# Fitting a nanobody to a polar sheet on a bacterial protein

How do you grip a surface whose polar groups are already well served by water? That was the problem posed by this site on a bacterial putative transmembrane protein, shown here as what may be a single domain. Its strands and loops mix charged, polar and hydrophobic groups, so a binder has to replace the hydrogen bonds it displaces while fitting against the nonpolar patches. All structures and binding outcomes described here were computed, not measured.

Target sequence: MRVEEIDARHDIQHHQDGSWTVNGHMPLEDLVQYVPLPLDDKREYHTVAGLLMEYLQHVPQVGETIEIDGYTLRTLQVDSHRVQKVQIVPPAKQDELDYEV

Starting nanobody: QLQLVETGGGLVKPGGSLRLSCVVSGFTSTGYYLAWVRQAPGKELEWVSSINPDTGDAYYEDSVKGRFTISTDNAKNTLYLQMSSLKPEDTAVYYCARFPITASGSGENHWGQGTQVTVSS

Folding the sequences together gives this model.
């Protein structure tokens, strides 16, 4: 029973096609438990929004992407100069290659 | 010429239903997500729903889950958004969009012109 859920579970949705949608304020330390992105140990940024801003060096538009280690990160929502929602698409699956084994 | 054209917007009472259509001409849907993105008055763009036409998988922003259904008719190159249990906060201009699945190539997105949905007594 929960009237107000904790933010971690509302921060990320995992979809059937293997992609995710995540809130921009989600801490990267929490994100990597779901999405194994390689993170710089010495990074000055701590959230998904911060990651995007660091890579792009500008506030992205809705639909704008970056690529990290084969993952596509697409901005879905921006509000008040901050990224509010991001889609993450994993690298291509090898399901068709697995049928031989 | 690549075009996305939305239709089906209008005025509807709270609790009502509406179906949006988007005709996509000049390209195929292979390798792209098709999406609905809305902009409420005074607000910025907000993603609503996407569908992967290659797999048929669909997913939704939390506030519309259980009320909205995205679908495609690939033979007609048409994207749909079936909206039910509409609320005043669903009032917005609704755009259809095509996003590349991955960041490969140019990363080109394509957008329609939008259709107005107004939910009001």

Numbering is sequential along each chain, with no antibody scheme. In the starting model, the nanobody's Y33, D57 and Y59 faced the region around target H15, D17 and Q87. CDR3 lay against target G63, T72 and R74, while framework residues 44 to 47 reached target T21, V62 and L76 to V78. Each step applied edits to the running best nanobody.

## Step 1: Y59Q

Y59Q, in CDR2, was predicted to bind better and became the running best. Tyrosine had rested against target H15 and hydrogen-bonded to target Q87. Glutamine kept both interactions and added a hydrogen bond to target S19. A slimmer, more flexible side chain may fit this spot more easily than a ring.

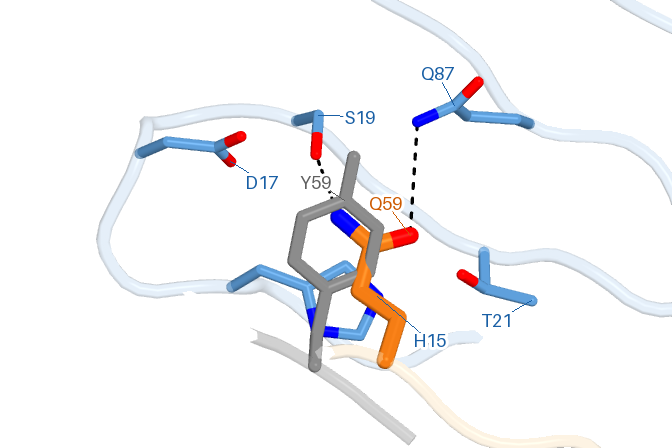
Y59Q near target H15, S19 and Q87, with the old side chain gray, the new one orange and target residues blue. Throughout, dashed lines are the polar contacts of just the one model drawn; a bond that most other predictions lack is treated as absent in the text.

## Step 2: Y33N and D57I

Together, Y33N and D57I scored far below the running best and were dropped. In CDR1, Y33 had hydrogen-bonded to target D17 and Q87, while D57 in CDR2 had touched target D17 despite their shared negative charge. The variant could not be placed reliably. Asparagine may be too short to stand in for tyrosine, but either edit could be responsible.

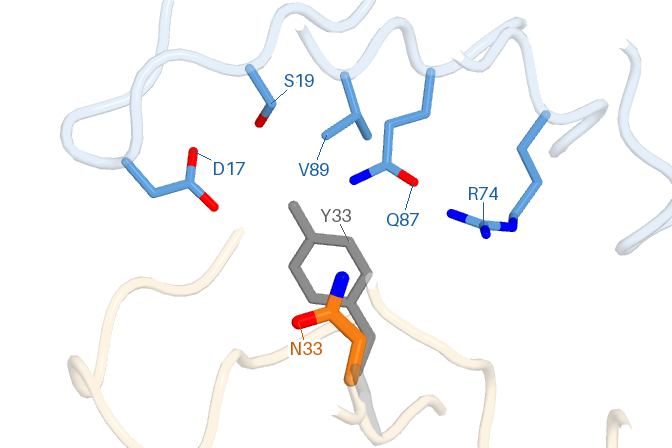
Y33N near target D17 and Q87, with the variant overlaid on the earlier pose.

## Step 3: N109Y

N109Y, in CDR3, was expected to hurt binding badly and was not kept. Asparagine had sat against target G63 and hydrogen-bonded to its backbone. No trustworthy pose emerged with tyrosine. Glycine lets neighbors come close to the main chain, so the larger ring may have lacked room.

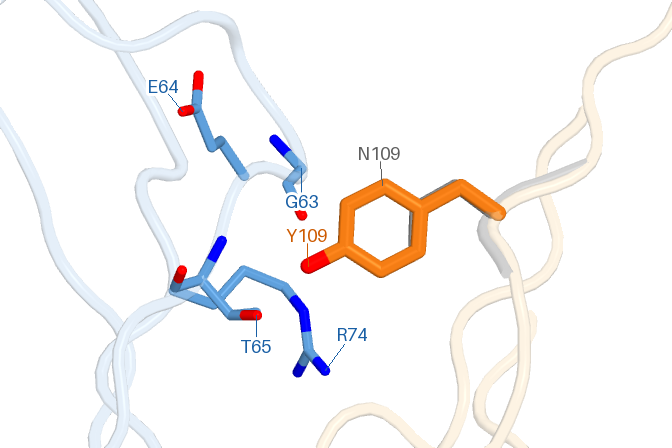
N109Y beside target G63, E64 and T65, superimposed on the earlier pose.

## Step 4: F99W

With F99W, the modelled interface deteriorated sharply, so phenylalanine stayed. This CDR3 ring had lain against target G63 and R74. The tryptophan variant's position was uncertain, but one plausible reading is that a fused ring is too large for that space.

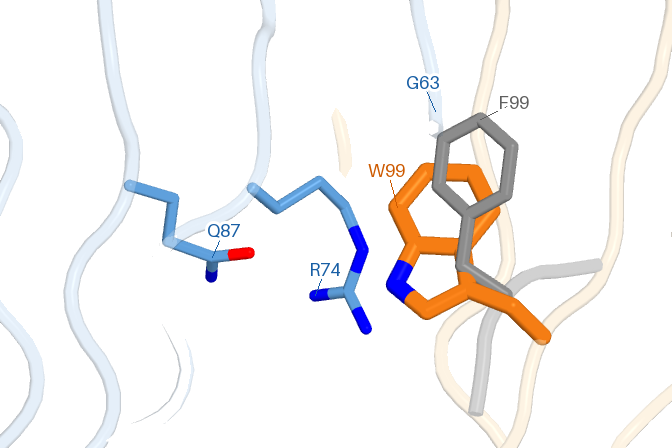
F99W near target G63 and R74, laid onto the earlier pose.

## Step 5: Y33A, Q59S and S104W

The combination of Y33A, Q59S and S104W was predicted to bind much worse and was discarded. It shortened the side chains serving target H15, D17, S19 and Q87, and added bulk in CDR3 where serine had only grazed target E67. Without a dependable structure or separate tests, the damage could not be assigned to one edit.

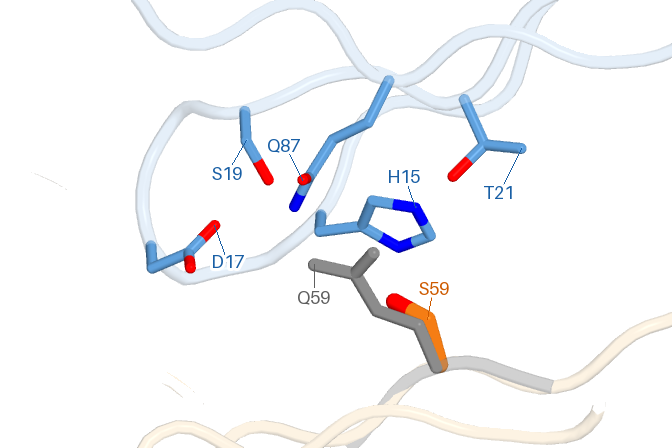
Q59S near target H15, S19 and Q87, overlaid on the earlier pose.

## Step 6: N52A and Q59S

N52A with Q59S scored below the running best, and neither was retained. At CDR2 position 52, neither asparagine nor alanine made a lasting target contact. S59 still touched target H15 but lacked glutamine's hydrogen bonds to target S19 and Q87. Serine's short reach is a reasonable suspect, though N52A could have affected the loop indirectly.

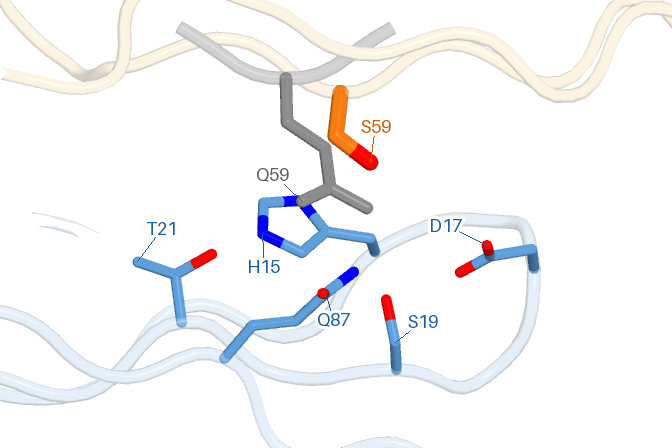
Q59S among target H15, S19 and Q87.

## Step 7: S104I

S104I left predicted binding about the same, and the running best kept serine. Isoleucine turned a glancing contact with target E67 into real packing. A hydrophobic group may simply gain little from lying beside a charged glutamate.

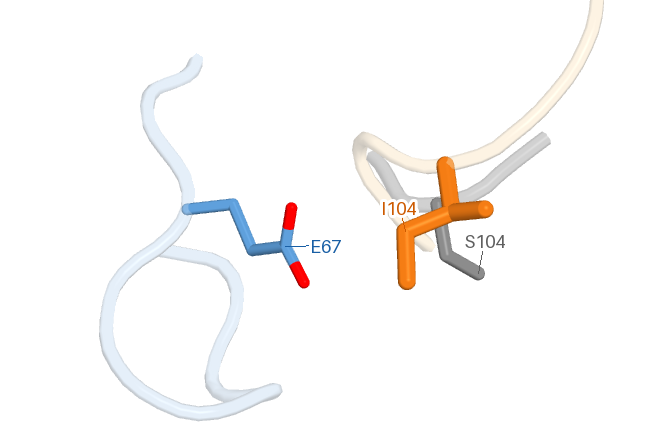
S104I next to target E67.

## Step 8: F99Y and A103G

The CDR3 edits F99Y and A103G were expected to hurt greatly and were set aside. F99 had contacted target G63 and R74, while A103 had rested on target T72 and bonded to it through its own backbone. No reliable complex resulted. The added hydroxyl might have crowded the ring's site, or glycine might have loosened the loop.

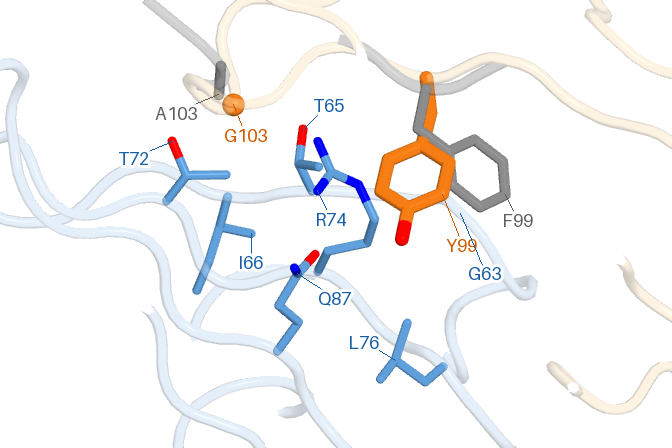
F99Y and A103G near target G63, T72 and R74, superimposed on the earlier pose.

## Step 9: Y33F and Q59Y

The modelled interface deteriorated with Y33F and Q59Y, so both were dropped. F33 lay against target Q87 and V89 but, lacking a hydroxyl, lost the hydrogen bonds to target D17 and Q87. Y59 stayed on target H15 and bonded to target D17 instead of S19 and Q87.

Nearby, the nanobody's N52 gained a hydrogen bond to target D17, while D57 lost its packing there. The missing polar partners for target Q87 may explain the result, although neither edit was isolated here.

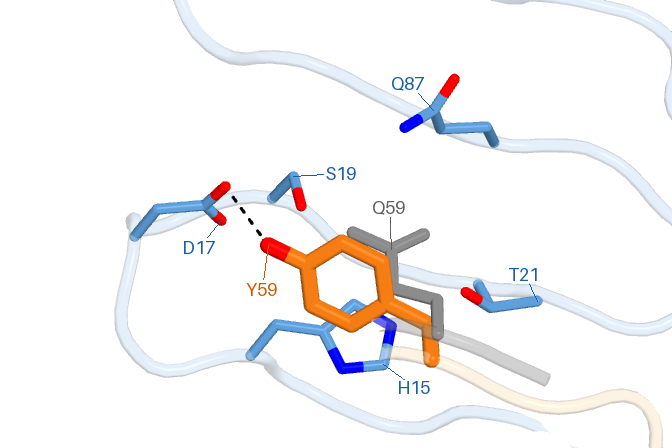
Q59Y beside target H15, D17 and Q87.

## Step 10: N52Y and A103Y

Pairing N52Y with A103Y gave a design that scored far below the running best and was discarded. N52 had had no steady target partner, whereas A103 had sat directly against target T72. The new contacts could not be determined with confidence. A ring at 103 might have disrupted the backbone hydrogen bond there, but bulk at 52 could also have interfered.

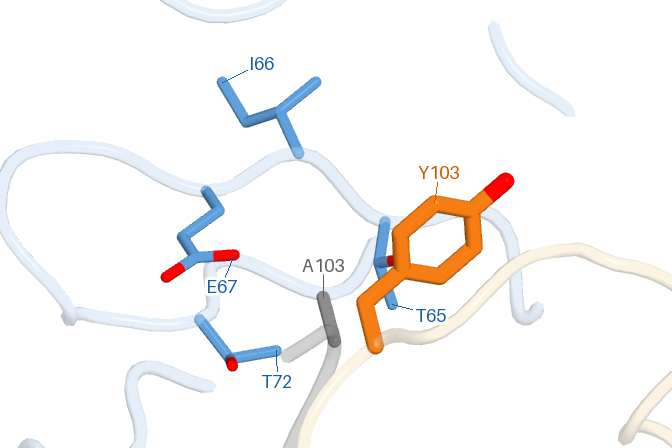
A103Y near target T65, E67 and T72, laid onto the earlier pose.

## Step 11: Y33I, S104V and N109R

Y33I, S104V and N109R together were predicted to bind far worse, leaving the running best unchanged. They replaced the side chains bonded to target D17, Q87 and the G63 backbone, along with the serine that brushed target E67. No convincing pose was found. Since position 104 had tolerated isoleucine, the other edits are the likelier causes.

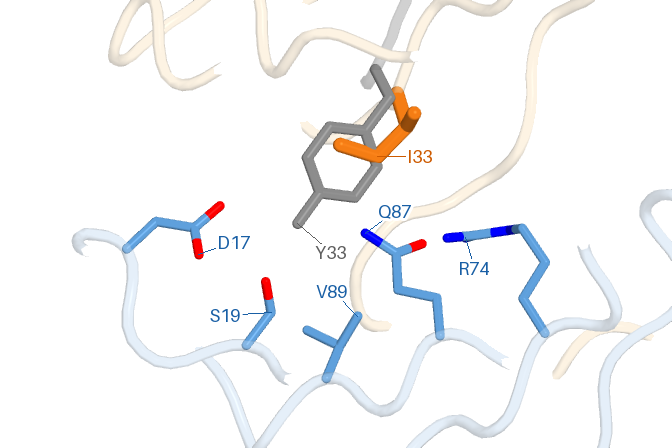
Y33I near target D17, Q87 and V89.

## Step 12: Q59Y and T102Y

Q59Y with T102Y scored about level with the running best and was not adopted. Y59 again touched target H15 and bonded to target D17. In CDR3, threonine had only skimmed target T72, R74 and V89, whereas Y102 settled against target V89 and A92. Framework E44 also came near the similarly charged target D79. Given step 1, a gain at 102 may have offset a loss at 59.

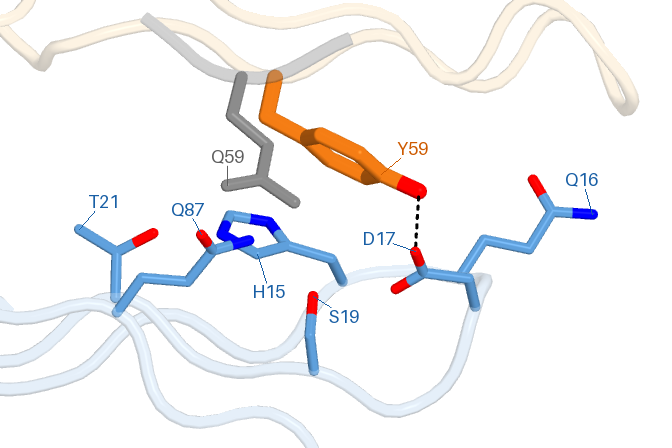
Q59Y among target H15, D17, S19 and Q87.

## Step 13: F99Q

F99Q was expected to hurt binding and was not carried forward. Glutamine retained contact with target R74 but lost target G63. Elsewhere, framework W47 lost a backbone-to-backbone hydrogen bond with target L76, and A103 stopped packing against target T72. This suggests that phenylalanine's particular shape helps seat the wider interface.

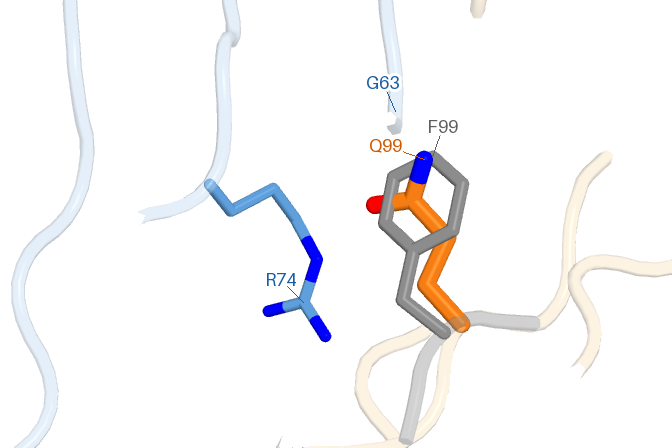
F99Q beside target G63 and R74.

## Step 14: D57N

On its own, D57N scored far below the running best, so aspartate stayed. D57 had pressed against target D17, and swapping an acid for a similarly sized amide would ordinarily relieve repulsion. Yet the variant had no dependable pose. The contacts do not explain this result.

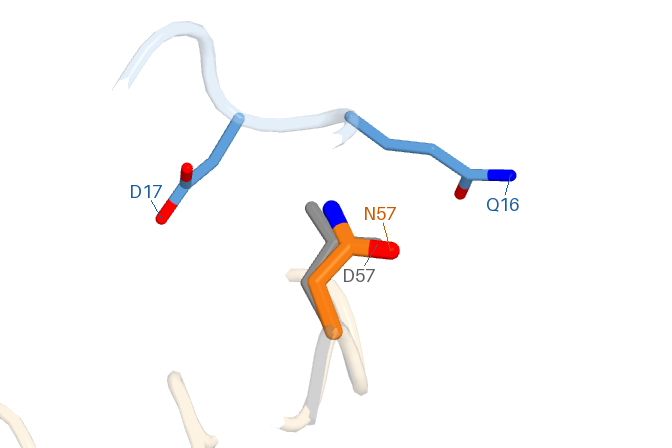
D57N near target Q16 and D17, overlaid on the earlier pose.

## Step 15: Q59L and S106G

With Q59L and S106G, the modelled interface improved, and both entered the running best. Leucine kept the contact with target H15 while giving up hydrogen bonds to target S19 and Q87, so those bonds were dispensable here. Neither residue at CDR3 position 106 steadily touched the target.

The contacts offer no clear reason for the gain. Leucine might be cheaper to remove from water, or glycine might let CDR3 adopt an easier turn.

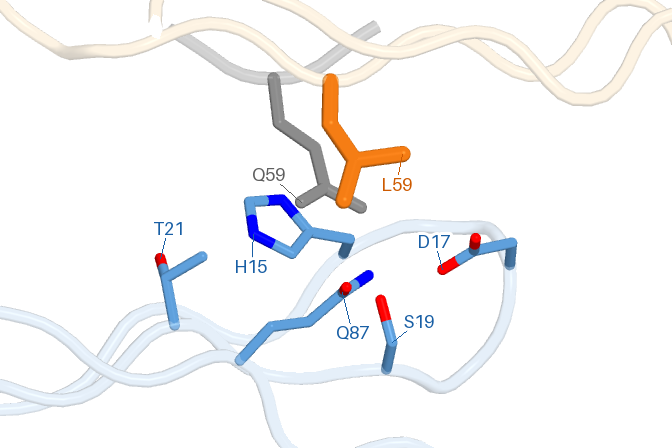
Q59L near target H15, S19 and Q87.

## Step 16: P53V, L59Q and T102R

P53V, L59Q and T102R together were predicted to bind better and were kept alongside G106. Glutamine at 59 preserved the packing against target H15 and added hydrogen bonds to target D17 and S19. Where threonine had made only light contact, R102 lay along target V89 and A92 and bonded to the backbone of target P90. Arginine suits such a spot in principle, with a long stem for packing and a tip that donates hydrogen bonds.

CDR2 position 53 had no stable target contact before or after. Elsewhere in the nanobody, W47 gained packing against target K85 and N52 bonded to target D17, while I101 lost a backbone hydrogen bond to target R74 and E44 approached the like-charged target D79. No single edit can take the credit.

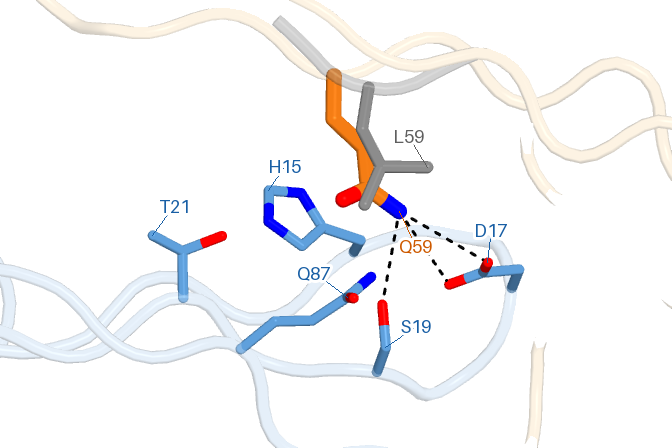
L59Q beside target H15, D17 and S19.

## The resulting design

The best design overall came from step 16. It differed from the start by P53V, Y59Q, T102R and S106G, and was predicted to bind far better, with a confidently modelled interface.

Final nanobody: QLQLVETGGGLVKPGGSLRLSCVVSGFTSTGYYLAWVRQAPGKELEWVSSINVDTGDAQYEDSVKGRFTISTDNAKNTLYLQMSSLKPEDTAVYYCARFPIRASGGGENHWGQGTQVTVSS

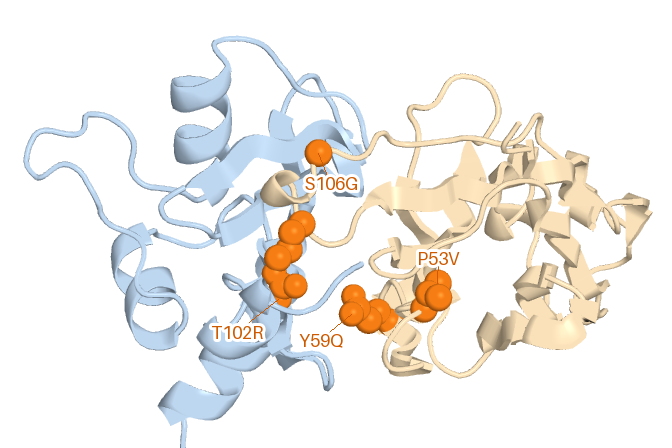
The final complex, with the target pale blue, the nanobody pale orange and side chains that differ from the start as orange spheres.

## What this target wants from a binder

The predictions favor a closely fitted CDR3: phenylalanine at 99 against target G63 and R74, asparagine at 109 for the target G63 backbone, and backbone hydrogen bonds from P100 and a small A103 to target R74 and T72. Position 102 appears to welcome a long side chain reaching target V89 and A92. Framework L45, W47 and W111 covered target V62 and L76, though they were never edited.

Around target D17 and Q87, the models favor keeping tyrosine at 33 and, despite its charge, aspartate at 57. At 59, they lean toward a medium-sized side chain, glutamine or leucine, against target H15.

They argue against tryptophan or glutamine at 99, tyrosine at 109 and asparagine at 57. Replacing Y33 or A103, or shortening 59 to serine, also looks unfavorable, although that evidence came only from combined edits.